# Designing a minibinder for a Nocardia DUF4254 protein

The target was a DUF4254 domain-containing protein from Nocardia.

Target sequence: MVPLGRTRRKLHRPRHRTRPPLDLPPGPVTMTKHLPTAAQLLSACRGFPDTDGVLVDAAVDLGELHSDRLANPAEDERIDWRRAQLVLEIDRFVLLAVPVPFPNARIHTETVGRVIDRLAELTAQTYAALTAPSDTVYIEVCAQLDELASAYQDLIDDLVAGARRLPDHGL

Starting binder: RRRPYEIAHLGDRELRRLIKSARITRSEAVRALSSSSGGSSARRRELRSKIKRINKLLTKLERAA

The predicted pose of the binder on its target:
Amino acid sequence: MVPLGRTRRKLHRPRHRTRPPLDLPPGPVTMTKHLPTAAQLLSACRGFPDTDGVLVDAAVDLGELHSDRLANPAEDERIDWRRAQLVLEIDRFVLLAVPVPFPNARIHTETVGRVIDRLAELTAQTYAALTAPSDTVYIEVCAQLDELASAYQDLIDDLVAGARRLPDHGL
Amino acid sequence: RRRPYEIAHLGDRELRRLIKSARITRSEAVRALSSSSGGSSARRRELRSKIKRINKLLTKLERAA
């Protein structure tokens, strides 16, 4: 059997879209404008990304950093510096990916990068809590993680719609 | 204000969400164990312990559902 790359049946794996004509094909930058769902970020924070993307890749790295931080407190300064860089990278991507908000859009209290960093932290804490003799810490942290994941999803939906404004922390 | 969560105090919606999350975490830990062929024995032992703990938790949660 020959490699699958040449068998012609393929042709397009995903075909190009049929019209409508002005529902433009993905423009040069529109393919990079989609923000991951809460579920996609949670999988990434656990180390098992199921999609590609700048935010997903950053979430994988943040998940590893928070796990390392819990295991190696002596490395806190280096880890925290790297986390700050990832937060800035996320926030730069989001700034370029979302539409200009409406003039009276509600202001959110944290940037997307900070929210994703907190998702990664809580994810690492769920794994750490499994070593405890009681289930109560695990259940408590899972509840906090679920609440934050829902808040992330609401924030992203509002940002894409132009209904929310992020804090301006010198970006 | 409120005591730490206990299974007996969870509402049905919270219970279902927690079961779903625990099942996902178990699946991913199992996958990590399968893909850690180059990992240390300590890492693999830690993953097995976490899977065992999650299974025990799921038994409690599923009985409460």

Every structure and effect on binding described here is a model's prediction, and none was measured.

## The binder's opening loop

The first variant was E6->Q, at a binder loop residue that only grazed the target's T136. It scored far below the starting design, and the model could no longer place the binder reliably. So faint a contact does not explain the size of the drop.

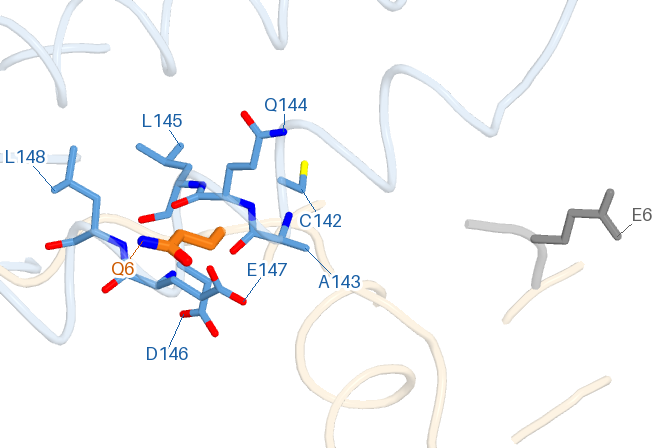
E6->Q overlaid on the earlier pose, with the old side chain in gray, the new one in orange and target residues C142 to L148 in blue. Dashes in these pictures mark polar contacts in a single prediction; the description keeps to bonds found in a majority of the models.

E6->K put a positive charge at the same spot beside target T136. This was computed to be unfavorable, again with an uncertain binding mode. Both replacements removed an acid, which may be useful in such a positively charged binder, though charge alone would not explain why glutamine fared worse than lysine.

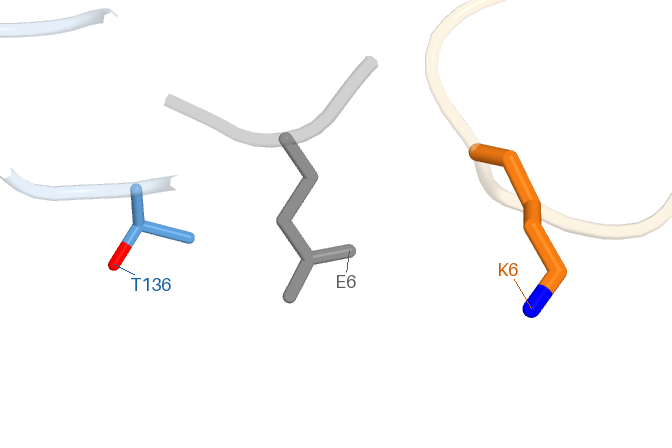
E6->K overlaid on the earlier pose, near target T136.

## The two helices and their contacts

In the binder's first helix, E28 lay against the target's R46 and F48 and formed a salt bridge with R46. E28->P was predicted to be very harmful, leaving no dependable pose. Proline cannot pair with arginine and lacks the backbone NH that a helix needs, so it probably damaged both contact and fold.

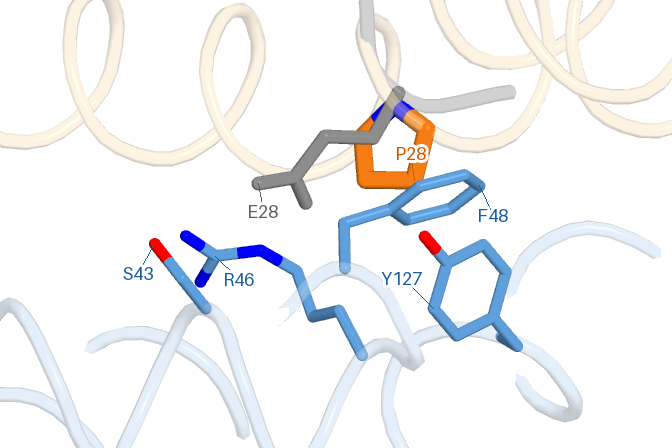
E28->P overlaid on the earlier pose, among target S43, R46, F48 and Y127.

R53->E reversed a charge in the second helix, where the arginine touched target L130, hydrogen-bonded to the backbone of A132 and paired with D135. The variant scored below the starting design, and its placement was unclear. Glutamate would likely repel D135, and it cannot donate hydrogen bonds to backbone carbonyls.

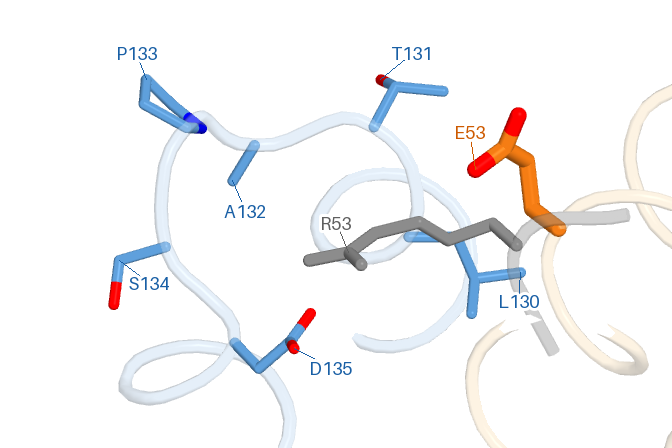
R53->E beside the target stretch from L130 to D135.

One turn along, binder L57 rested on target D135 and Y138. L57->N was predicted to weaken binding sharply, and the model did not settle on a complex. Asparagine is polar and a poorer helix former, so it presumably covered the tyrosine less well than leucine.

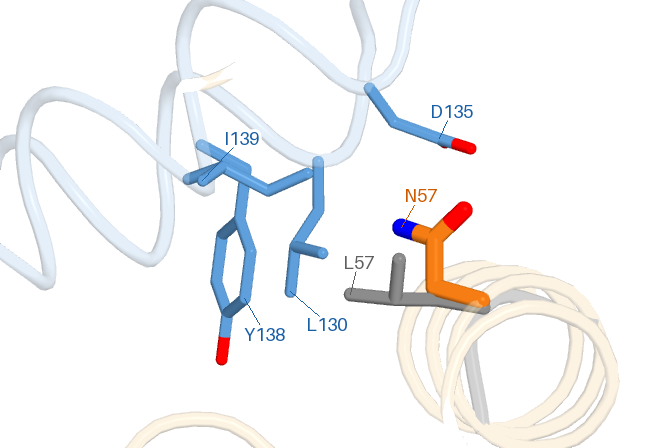
L57->N overlaid on the earlier pose, with target L130, D135, Y138 and I139.

L18->F enlarged a first-helix residue nestled against target I139 and C142. The change was computed to be unfavorable, with no trustworthy pose to inspect. A rigid ring may be too bulky for a spot that suited leucine.

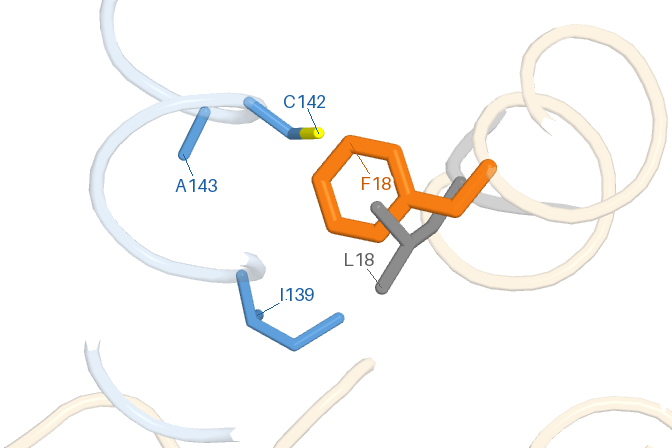
L18->F next to target I139, C142 and A143.

I24->W/R31->Y placed aromatic rings at first-helix positions that had only brushed target R46 and F48, respectively. The pair scored far below the starting design and left the docking uncertain. Crowding is one possibility, but neither change can be blamed individually.

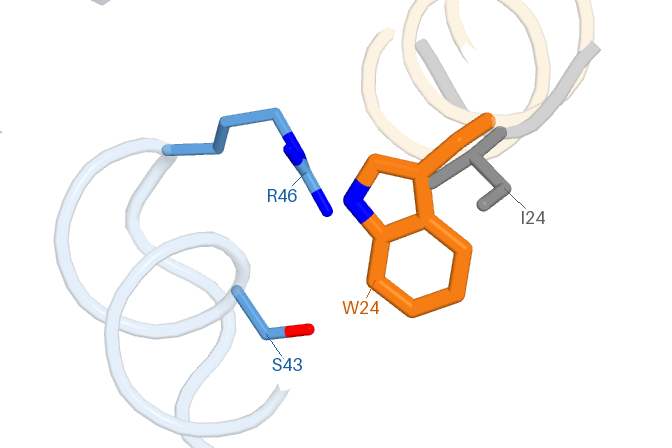
I24->W overlaid on the earlier pose, near target S43 and R46.

S49->A altered a second-helix residue with no consistent target contact. It was predicted to be harmless but no improvement, and was not kept. The alanine also stayed clear of the target, which probably explains the indifference.

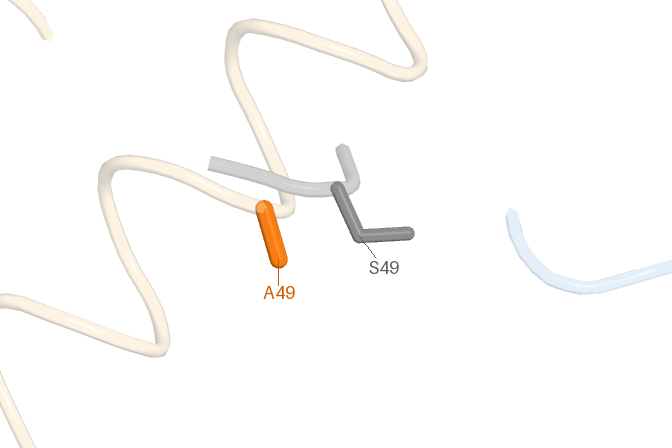
S49->A, with no target residue close enough to draw.

## Charged side chains and the second helix

E28->D shortened the binder acid that met target R46 and F48. It was predicted to strengthen binding, and this variant became the current lead. Aspartate kept the R46 salt bridge and the F48 contact. Elsewhere, binder T25 gained a hydrogen bond to target Y138, while binder I7 and A32 lost touch with target I139 and F48, respectively. The shorter side chain may have let the helix settle into a better position.

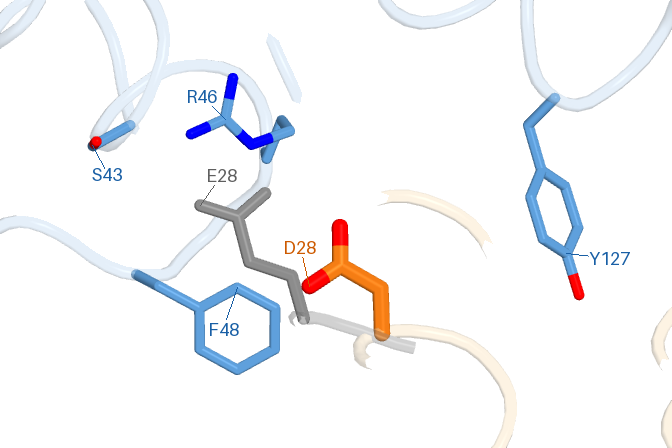
E28->D among target S43, R46, F48 and Y127.

In the second helix, binder K60 formed a salt bridge with target D135. K60->H scored far below the current lead, and the binder's position became doubtful. Histidine is shorter and mostly uncharged at neutral pH, so it probably could not sustain that pairing.

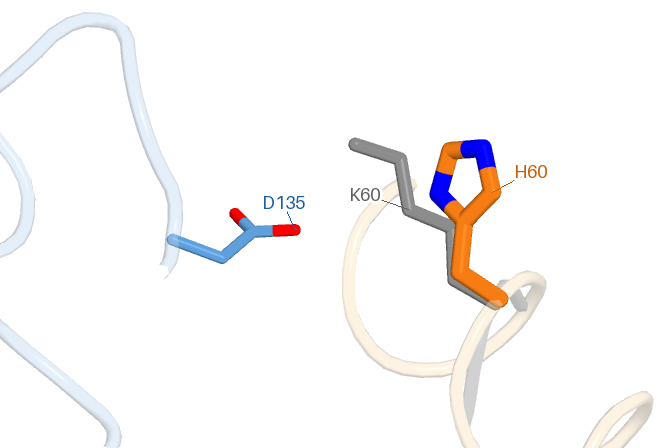
K60->H overlaid on the earlier pose, beside target D135.

R31->E/E62->R swapped charges between the helices. Binder R31 now leaned on target F48, whereas E62 had no regular partner on the target. The swap was computed to be strongly unfavorable and gave no reliable complex. Losing arginine's contact with the aromatic ring could have mattered, although the two changes were not separated.

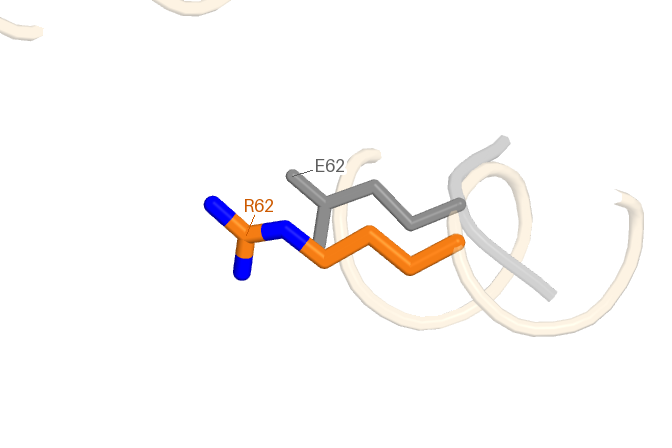
E62->R overlaid on the earlier pose, with no target residue within drawing range.

I51->R replaced a hydrophobic second-helix residue that made no lasting contact with the target. The variant scored far above the current lead and took its place, carrying D28 along. R51 did not engage the target either, but binder R53 gained a hydrogen bond to the backbone of target L130. The effect was presumably indirect, perhaps through how the helices sat together, and the contacts alone hardly account for its size.

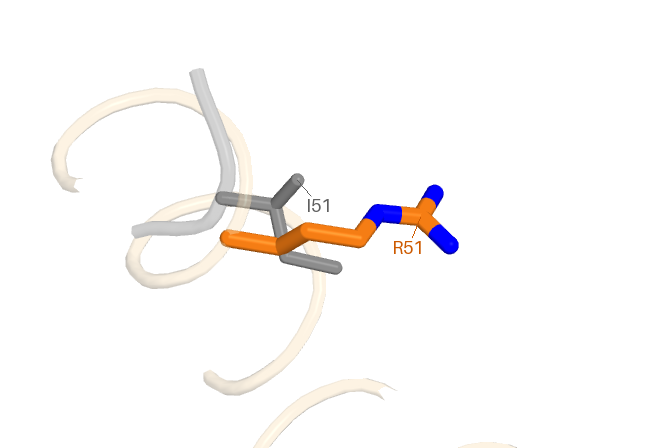
I51->R, with no target residue near enough to show.

## The target's aromatic patch

D28->E restored the longer acid where binder D28 touched target F48 and R46 and formed a salt bridge with the latter. In this new background, it was predicted to be very harmful. Glutamate kept those contacts and added a hydrogen bond to target Y127, yet binder I24 came away from target R46, and the hydrogen bond from binder T25 to target Y138 disappeared. That bond had now come and gone with aspartate, suggesting that the acid's length set the position of the helix.

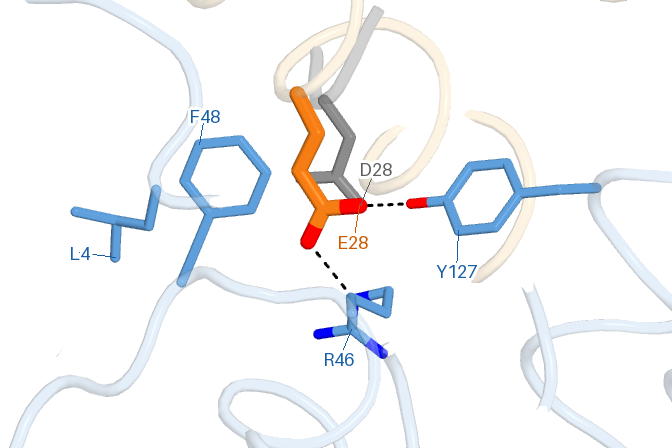
D28->E with target L4, R46, F48 and Y127.

T25->A trimmed the binder threonine that sat against target Y127 and Y138 and hydrogen-bonded to Y138. It was predicted to weaken binding greatly. Alanine reached only Y127. Binder I54 also lost its contact with Y138, and binder R53 its hydrogen bond to the backbone of target S134. Threonine's hydroxyl and branched shape apparently helped seat both helices.

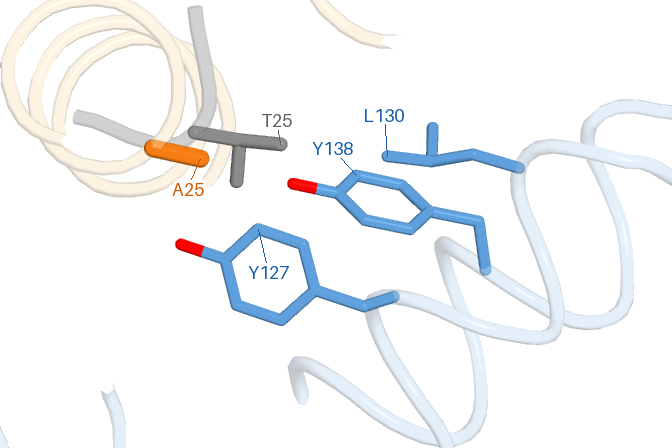
T25->A beside target Y127, L130 and Y138.

A29->L/A32->M enlarged two first-helix alanines, neither of which was steadily touching the target in the current lead. The combination was computed to be favorable and became the new lead, retaining D28 and R51. Binder L29 reached target Y127, and M32 reached both F48 and Y127. Binder D28 stopped packing against target R46 but kept the salt bridge. Covering the aromatic rings with hydrophobic side chains probably helped, though the share of each change is unknown.

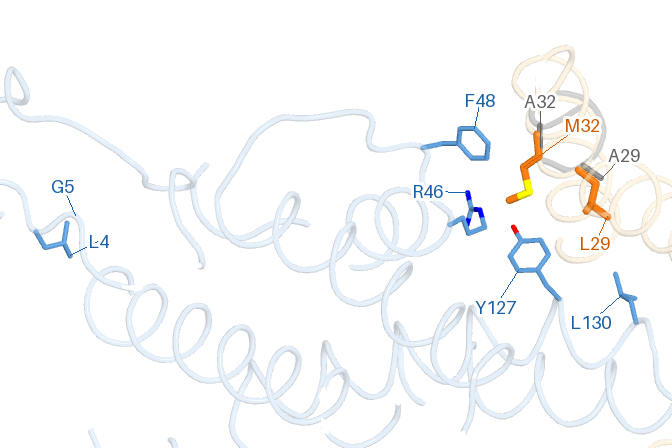
A29->L/A32->M near target R46, F48, Y127 and L130.

## The second helix against target L130

By now, binder R53 lay on target L130, paired with D135 and hydrogen-bonded to the backbones of L130, A132 and S134. R53->K scored about level with the current lead and was not adopted. Lysine retained only the L130 packing and the A132 hydrogen bond. Taken with the glutamate variant, this suggests that a long, positive side chain mattered more than arginine's full network.

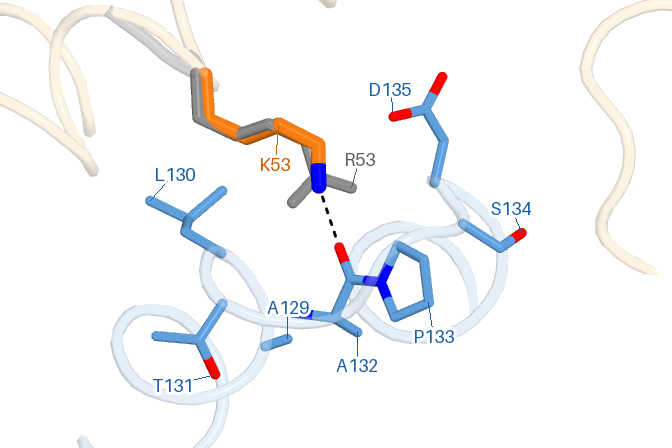
R53->K beside the target stretch from A129 to D135.

I54->F introduced a ring where the binder's isoleucine fitted against target L130 and Y138. It was computed to be highly unfavorable. Phenylalanine touched the same residues, and binder R17 gained a salt bridge with target D146, but binder T25 no longer packed against Y138. The ring may have crowded the tyrosine and disturbed its fit with the first helix.

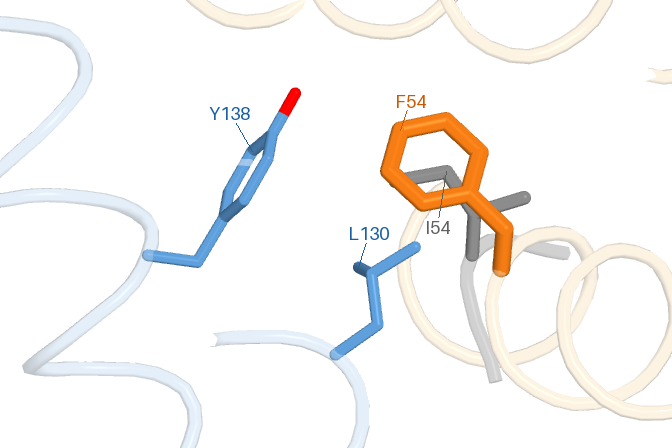
I54->F against target L130 and Y138.

## What this target wants from a binder

The best design combined E28->D/A29->L/A32->M/I51->R. It scored far above the starting design, and its interface was predicted with confidence.

Final binder: RRRPYEIAHLGDRELRRLIKSARITRSDLVRMLSSSSGGSSARRRELRSKRKRINKLLTKLERAA

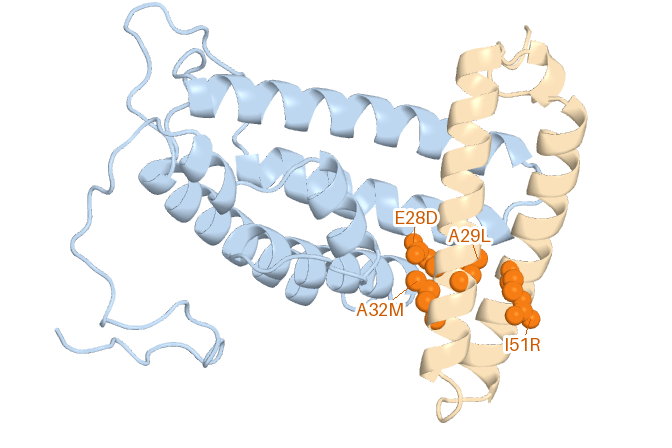
The final complex, with the target in pale blue, the binder in pale orange and the side chains that differ from the start as orange spheres.

The predictions favored a close fit around target Y138, with threonine at binder position 25 to hydrogen-bond to it and aliphatic L18, I54 and L57 around it. Binder L18 and Y5 also covered target I139. Over target F48 and Y127, the preference was for longer hydrophobic side chains, as the binder's L29 and M32 provided together.

Charges on either side completed the modelled interface. A short acid at binder position 28 suited target R46, while lysine at 60 and either arginine or lysine at 53 suited the region around target D135. Binder E6 and R51 were favored too, for reasons their contacts did not reveal.

The predictions argued against phenylalanine at binder positions 18 and 54, proline or the longer glutamate at 28, alanine at 25, an acid at 53, asparagine at 57 and histidine at 60. Paired changes that replaced binder R31 also fared badly. An added hydrogen bond or salt bridge was no guarantee of improvement when the fit around target Y138 suffered.